The target is virginiamycin B lyase from Clostridiaceae, possibly a single domain of it: MNIKISEYNLPIEKSGPYGITVGPDGAIWFTENAGNRIGRITTSGEFVEYPLPTKNAKPHAITSGKDGDLWFTEWGSNKIGRITPYGEITEYQIPTPVSEPHGLVLEPYGAIWFSEESDKIGQLVY

The starting antibody Fv, with heavy (HC) and light (LC) chains each numbered sequentially: VH: EVQLQQSGPELVKPGASVKISCKASGYTFTDSVMNWVKQSHGKNLEWIGLIVIGYNIIRYNQKFKGKATLTVDKSSRTAYMELLSLTSEDSAVYYCARRSIYSIKMMVWGAGTTVTVSS VL: DIQMTQTTSSLSASLGDRVTISCRASQDIQGTLHWYQQKPDGTVNLLIFYDYLLGSGVPSRFSGSGSGTDYSLTISNLEQEDIATYFCQQLWSDPRTFGGGTKLEIK

Backbone model:
Amino acid sequence: MNIKISEYNLPIEKSGPYGITVGPDGAIWFTENAGNRIGRITTSGEFVEYPLPTKNAKPHAITSGKDGDLWFTEWGSNKIGRITPYGEITEYQIPTPVSEPHGLVLEPYGAIWFSEESDKIGQLVY
Amino acid sequence: EVQLQQSGPELVKPGASVKISCKASGYTFTDSVMNWVKQSHGKNLEWIGLIVIGYNIIRYNQKFKGKATLTVDKSSRTAYMELLSLTSEDSAVYYCARRSIYSIKMMVWGAGTTVTVSS
Amino acid sequence: DIQMTQTTSSLSASLGDRVTISCRASQDIQGTLHWYQQKPDGTVNLLIFYDYLLGSGVPSRFSGSGSGTDYSLTISNLEQEDIATYFCQQLWSDPRTFGGGTKLEIK
Repeated sequence: MNIKISEYNLPIEKSGPYGITVGPDGAIWFTENAGNRIGRITTSGEFVEYPLPTKNAKPHAITSGKDGDLWFTEWGSNKIGRITPYGEITEYQIPTPVSEPHGLVLEPYGAIWFSEESDKIGQLVY
Repeated sequence: EVQLQQSGPELVKPGASVKISCKASGYTFTDSVMNWVKQSHGKNLEWIGLIVIGYNIIRYNQKFKGKATLTVDKSSRTAYMELLSLTSEDSAVYYCARRSIYSIKMMVWGAGTTVTVSS
Repeated sequence: DIQMTQTTSSLSASLGDRVTISCRASQDIQGTLHWYQQKPDGTVNLLIFYDYLLGSGVPSRFSGSGSGTDYSLTISNLEQEDIATYFCQQLWSDPRTFGGGTKLEIK
């Protein structure tokens, strides 16, 4: 099996990319944990970066949602974020303070499930 | 570079309707979120609504549902706002404002269109 | 609807001053706030988005700060071109409401 690995430098240094997923637009979406942004790269290597409204949000994991959107955890600000491919970001407070959210996934019928290091599993229905 | 050219001033009678245009220059029309804003008495700003052009998504301030209708013509790269059943309360300056779906940083506002409803 | 309040409707200052313009939301908007400058000729420019980020081409003497319900725009080293009316806008919830504006004049 022959594999080829190509690497793409992020436009801004020290961005600290973490979570990554395929978006509903066919591009690759990722979190920039240190950079406090959501990033997007096309399969041709073109970058777009979306600053988060909350400072020091420390975005971690990201996944596609059911309605042409994407959802991500904000470990530092204790929120679940949503971004659309047209650049609109909304942020939702997690009920448990300092829950330390990490991973999240979309289930087949549209709920978002996420882990909290505070010994909880969250479910977001929308 | 994105520029927005709004149609000229309108003097209209109560009960009539008016359609304001906002023509974009540049090759990004379908990658645009176009907002419409009302400014009354040279002071108070009100968000009317927006259209996400490439996605055909339209959102209205509930206050303006039934008053304003937002449309686009992609072939002419022009956004429109139609105001219905005009009253003196509709006399204002109306702005279009555009951002890219990729960035807020370079938002551009049109110069405004003055609508005067004569009694 | 979220009400945005700019209690100071008019402000006079001297060239070189540091000026702060306040904006208060009727509920927590978590930094989802933009600042706009409207020049006397009616031209509107985005100054600050998401409270802390500069719009394109905006001088660094403009800055935003705040959290929760209380936000401010600071203009350091005031210049003649800063004569304008300044509006805040929240984007946390539709409708995306504006403050009433603060008119800045140079003494």

All structures and binding effects here are computed estimates that await experimental confirmation.

The first round pairs HC Y102M with LC Y50F, which seems to diminish predicted affinity sharply. In the starting design, HC Tyr102 rests on target Val48 and LC Tyr50 on target Pro53. The variant cannot be placed reliably on the target, so contacts cannot explain the loss. The starting design remains the baseline.

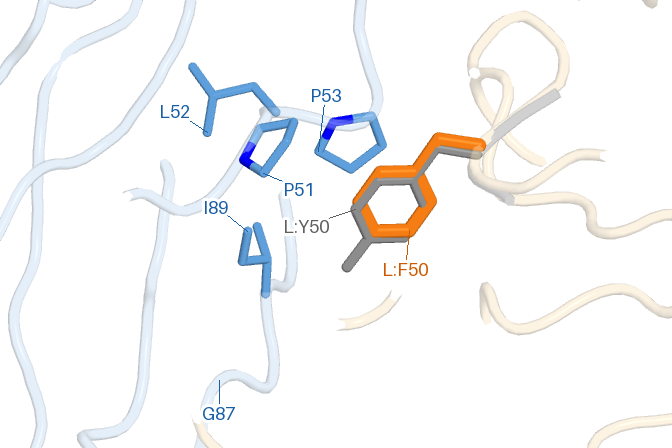
LC Y50F near target Pro51, Pro53 and Ile89, with the old side chain gray, the new one orange and target residues blue. Each close-up shows one of several predicted models, with close polar atoms joined by dashes; a bond that most other predictions lack is treated as absent in the text.

Predicted status of HC S100T with HC Y102F: affinity improved over the baseline. Phenylalanine keeps the contact with target Val48, a nonpolar partner that offers a hydroxyl little, while HC position 100 has no stable contact either way. Elsewhere, HC Val33 and Arg59 engage target Tyr86, and the HC Ile101 backbone gains a hydrogen bond to target Tyr50. The loop may sit better, though neither substitution can be credited alone. Both are carried forward.

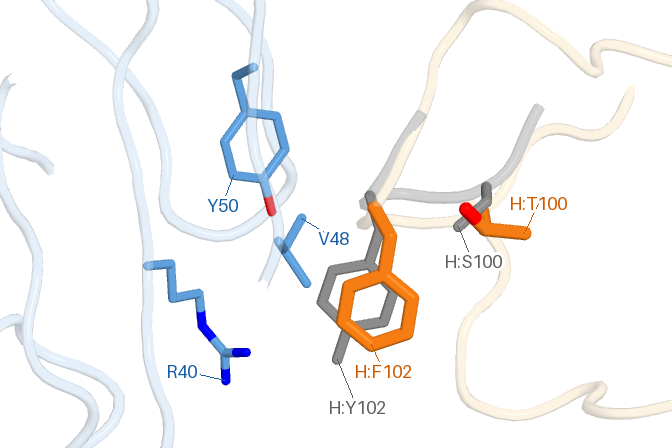
HC Y102F and S100T with target Arg40, Val48 and Tyr50.

The binder with LC Y52N is predicted to be a much weaker hit than the baseline. This CDR-L2 tyrosine hydrogen-bonds to the backbone of target Leu52 and lies against target Pro53 and Lys55. Asparagine offers only a hydrogen bond to that lysine. LC Tyr50 picks up nearby contacts, but these apparently cannot replace the tyrosine's reach and flat surface.

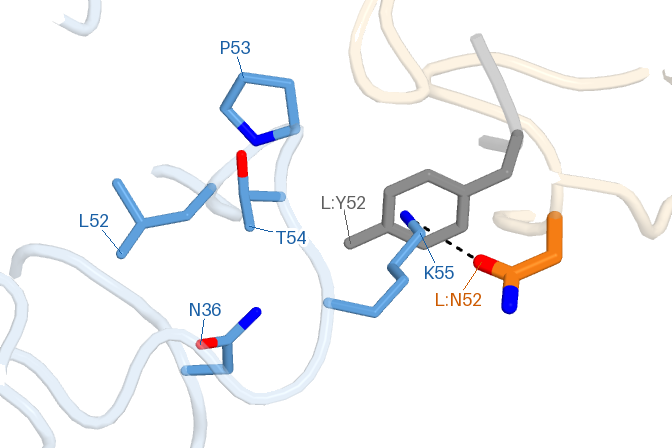
LC Y52N with target Leu52, Pro53 and Lys55.

On this prediction, LC Y52F would make binding much weaker. The ring still meets target Lys55, but the hydrogen bond to target Leu52 and the contact with target Pro53 disappear. Since only the hydroxyl is removed, it probably anchors the ring against this loop. As with asparagine, HC Val33 and Arg59 also let go of target Tyr86.

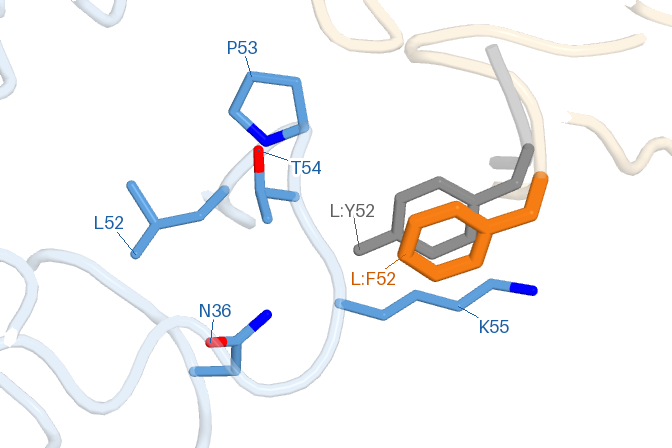
LC Y52F beside target Leu52, Pro53 and Lys55.

Combining LC T32I and LC W92Y leaves predicted binding to the target about unchanged. Where the threonine only grazes target Ile89, isoleucine meets target Pro53 and Thr90. The new tyrosine also settles on Thr90, giving up the tryptophan's hydrogen bond to the target Glu91 backbone and its contact with target Tyr92. Gains and losses may cancel, and neither substitution is kept.

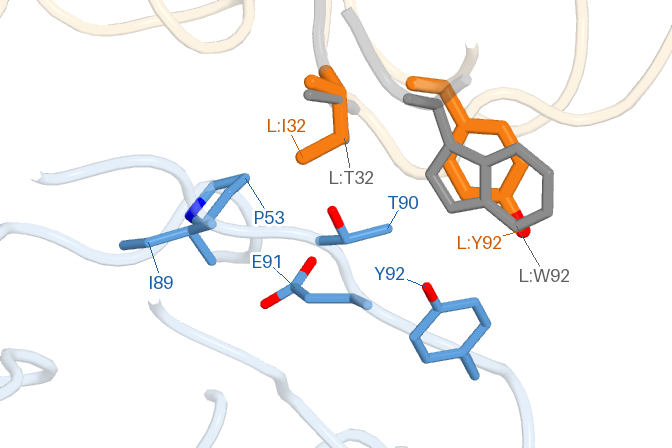
LC W92Y and T32I with target Pro53, Thr90, Glu91 and Tyr92.

LC P95T seems to enhance affinity in the prediction. Neither residue at this CDR-L3 position holds a steady contact with the target. HC Leu50 gains contact with target Tyr86 as HC Tyr55 loses it, and HC Arg59 drops its salt bridge to target Glu88. These shifts do not clearly explain the gain, which may come from freeing the backbone of proline's constraint. The substitution joins the baseline.

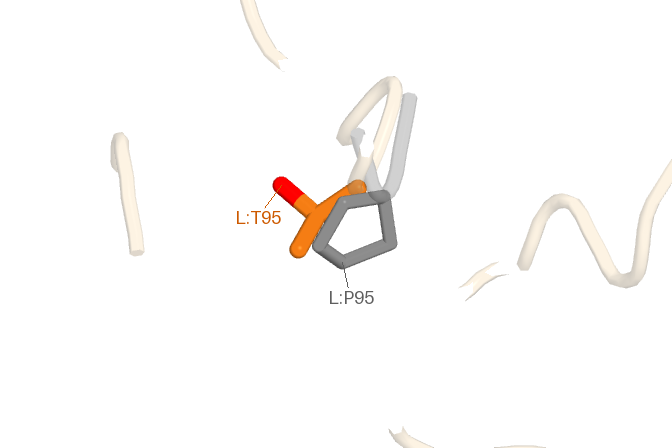
LC P95T, with no target residue near enough to draw.

Predicted status of HC I101A: affinity greatly diminished versus the baseline. Alanine preserves this CDR-H3 residue's backbone hydrogen bond to target Tyr50 and still touches target Tyr86, while HC Tyr55 loses target Pro85. A methyl group covers much less of an aromatic ring than isoleucine does, so reduced burial is the likely cost.

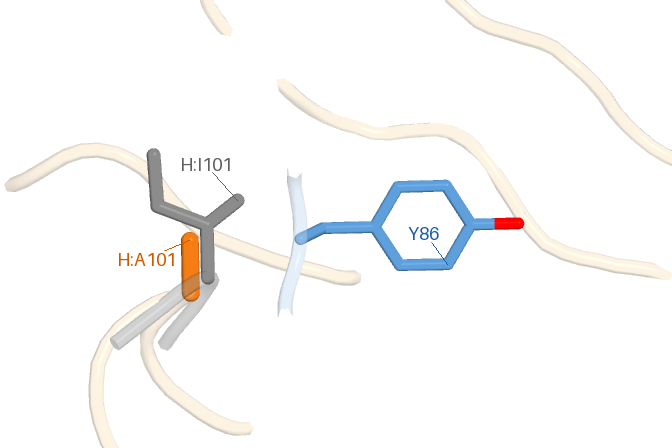
HC I101A beside target Tyr86.

The binder with HC V52T and HC F102H is modelled as a weaker hit than the baseline. Each position keeps its partner, target Tyr86 and target Val48 respectively. Both substitutions bring polar atoms into nonpolar contacts, which may cost desolvation energy without a hydrogen bond in return, but the round does not separate their effects.

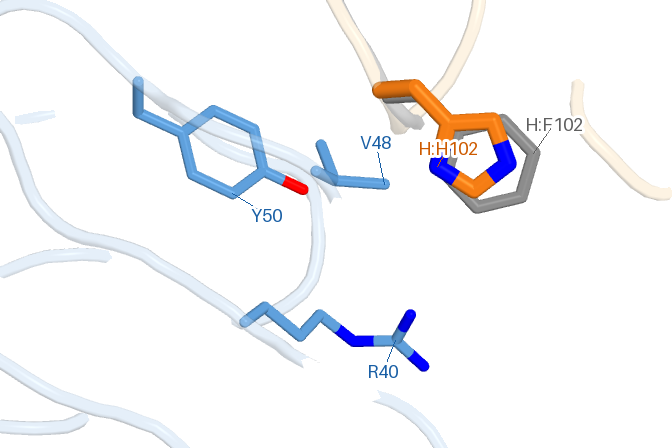
HC F102H with target Arg40, Val48 and Tyr50.

On this prediction, HC F102W with LC L91G would make binding weaker. Tryptophan keeps target Val48 and extends to target Arg40, while LC position 91 only brushes target Thr90 before and after. HC Leu50 loses target Tyr86. The larger ring may fit poorly, or glycine may loosen CDR-L3; the contacts do not settle which.

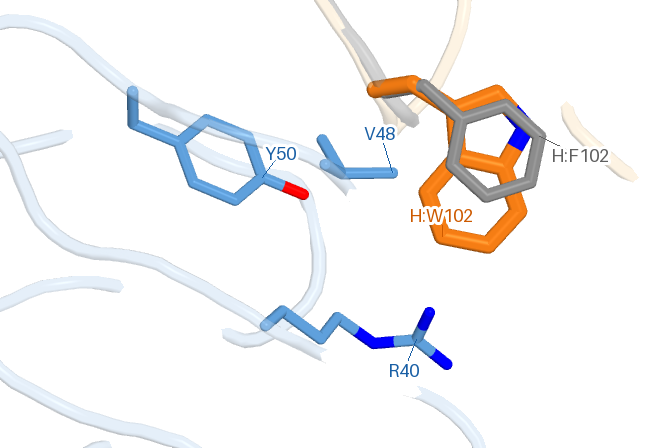
HC F102W near target Arg40, Val48 and Tyr50.

HC I104L together with HC K105N strengthens predicted binding to the target. The isoleucine scarcely reaches target Gly87, whereas leucine lies against both Gly87 and target Tyr50. HC position 105 makes no lasting contact as lysine or asparagine. Leucine's different branching plausibly fits this patch better, although removing the neighbouring charge could also contribute. Both substitutions enter the baseline.

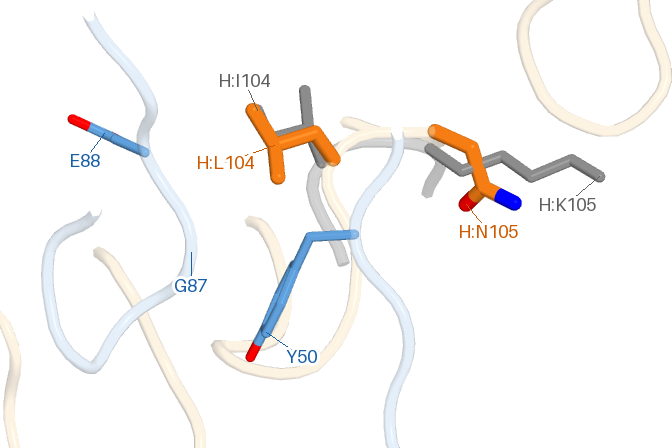
HC I104L and K105N with target Tyr50, Gly87 and Glu88.

HC V52M with LC L91Q seems to diminish computed affinity greatly. Methionine still touches target Tyr86, and glutamine now reaches target Glu88. However, HC Ile57 comes off Tyr86 and HC Leu104 off target Tyr50. The longer methionine may crowd its CDR-H2 neighbours, though the glutamine could share the blame.

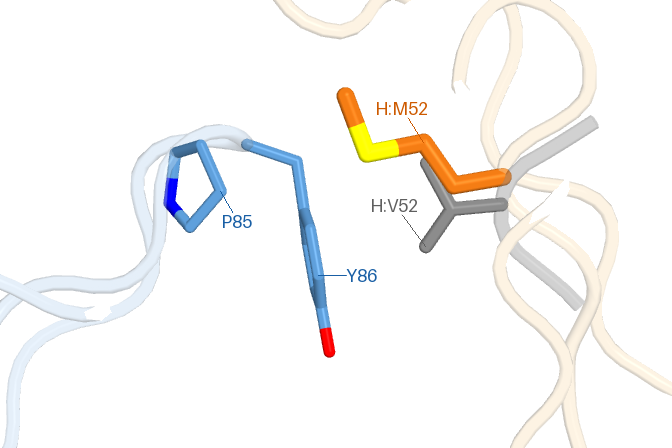
HC V52M beside target Pro85 and Tyr86.

Predicted status of HC V52L with LC Y52E: affinity sharply diminished versus the baseline. Glutamate forms a salt bridge with target Lys55 but forfeits the tyrosine's hold on target Leu52 and Pro53. The new leucine stays on target Tyr86, while HC Ile57 again loses that ring and HC Tyr55 exchanges target Pro85 for Asp25. Earlier rounds suggest that losing the tyrosine could account for the drop, with heavy-chain crowding a possible addition.

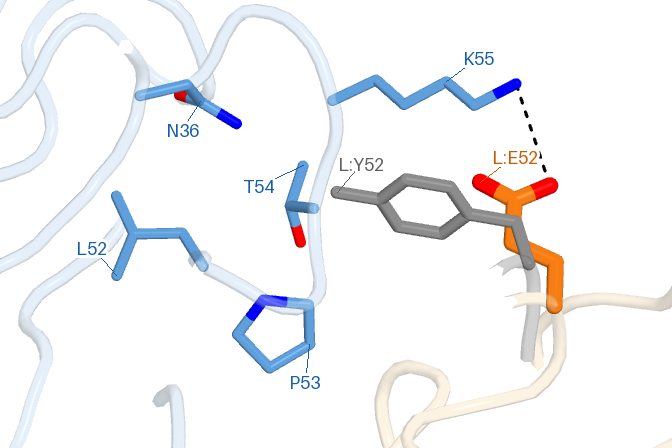
LC Y52E with target Leu52, Pro53 and Lys55.

The binder with HC R99K and HC L104V is expected to be a weaker hit than the baseline. Lysine retains the hydrogen bond to the target Tyr86 backbone and still touches target Glu88, but lacks arginine's salt bridge to it. Valine keeps target Tyr50 while trading target Gly87 for Pro51. Either change could matter, and conserving a charge does not guarantee the geometry for an ion pair.

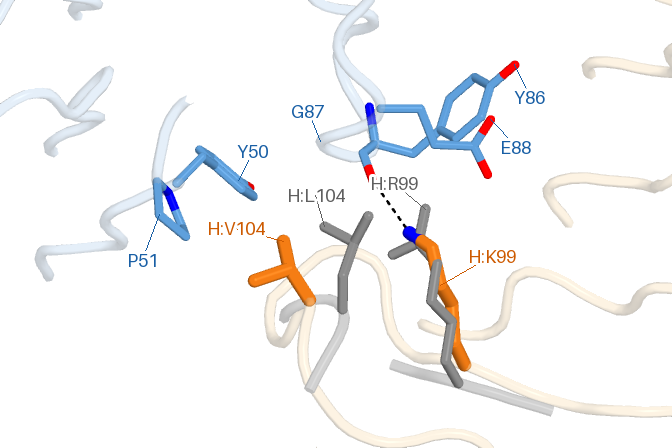
HC L104V and R99K with target Tyr50, Pro51, Tyr86, Gly87 and Glu88.

On this prediction, LC F49W with LC Y52T would make binding weaker. At framework position 49, tryptophan rests on target Pro51 as phenylalanine does. Threonine only skims target Lys55 and loses target Leu52 and Pro53, while HC Leu104 slips off target Tyr50. The missing tyrosine is the likelier cause, given its other replacements.

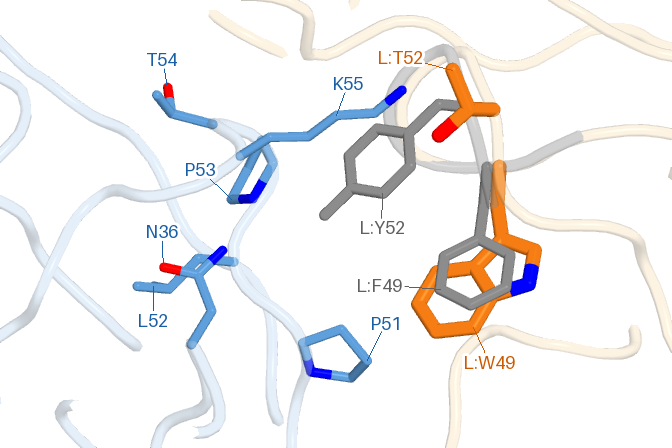
LC Y52T and F49W with target Pro51, Leu52, Pro53 and Lys55.

HC V33Q greatly weakens modelled binding to the target. This CDR-H1 valine sits against target Tyr86, whereas glutamine hydrogen-bonds to target Glu88. HC Arg99 loses its salt bridge to that glutamate as HC Arg59 gains one, and HC Leu104 leaves target Gly87. The new polar network appears a poor exchange for the nonpolar contacts and the original pairing.

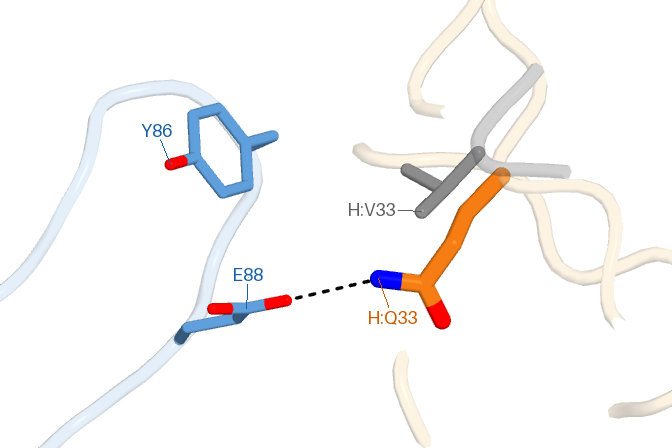
HC V33Q with target Tyr86 and Glu88.

LC Y50W seems to diminish predicted affinity. The tyrosine contacts target Pro53 and Ile89 and hydrogen-bonds to the Ile89 backbone. Tryptophan instead bonds to the target Pro51 backbone and lies on target Leu52 and Pro53. HC Arg59 again replaces HC Arg99 at target Glu88, and HC Val33 loses target Tyr86, suggesting that the bulkier ring shifts the wider interface. The baseline stands.

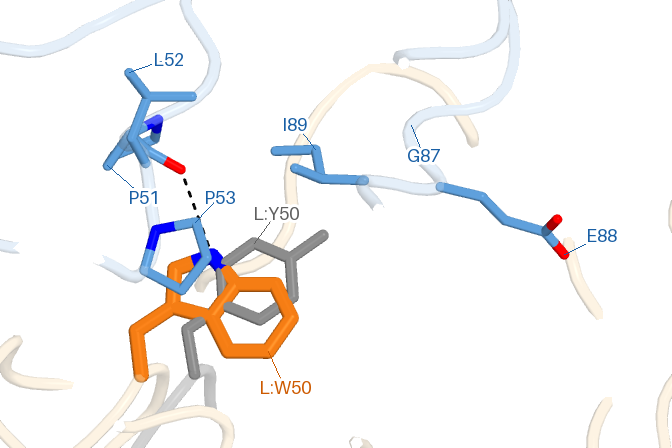
LC Y50W with target Pro51, Leu52, Pro53 and Ile89.

The best design overall carries HC S100T, Y102F, I104L and K105N with LC P95T, and is predicted to bind far better than the start, with a confidently modelled interface: VH: EVQLQQSGPELVKPGASVKISCKASGYTFTDSVMNWVKQSHGKNLEWIGLIVIGYNIIRYNQKFKGKATLTVDKSSRTAYMELLSLTSEDSAVYYCARRTIFSLNMMVWGAGTTVTVSS VL: DIQMTQTTSSLSASLGDRVTISCRASQDIQGTLHWYQQKPDGTVNLLIFYDYLLGSGVPSRFSGSGSGTDYSLTISNLEQEDIATYFCQQLWSDTRTFGGGTKLEIK

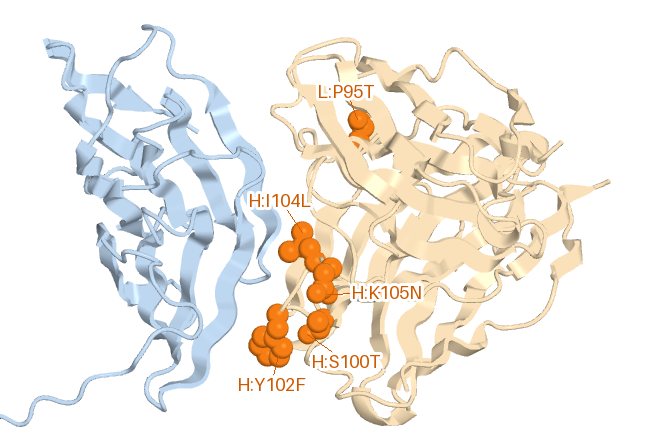
The whole final complex, with the target pale blue, the binder pale orange and side chains that differ from the start as orange spheres.

The predictions favor a heavy chain that surrounds target Tyr86 with hydrophobic and aromatic side chains: HC Val33, Val52, Tyr55, Ile57 and Ile101. Single substitutions support keeping HC position 33 nonpolar and position 101 bulky. Alongside them, HC Arg99 bonds to the target Tyr86 backbone and, with LC Arg96, pairs with target Glu88. Phenylalanine at HC 102 appears to suit target Val48, and leucine at HC 104 the patch at target Tyr50 and Gly87, though the preferences at HC 52, 99, 102 and 104 all rest on paired substitutions.

On the light chain, the predictions favor tyrosines at positions 50 and 52, whose rings meet target Pro53 while their hydroxyls reach the backbone of target Ile89 and Leu52 respectively. LC Phe49 and Leu53 cover target Pro51, LC Gln30 and Trp92 engage the region around target Glu91, and threonine is preferred to proline at LC 95 despite having no steady contact. The changes to avoid are replacing LC Tyr52, enlarging LC Tyr50, shrinking HC Ile101, and adding length or polarity at HC 33 or 52. A new hydrogen bond or salt bridge is not expected to help when it displaces these contacts.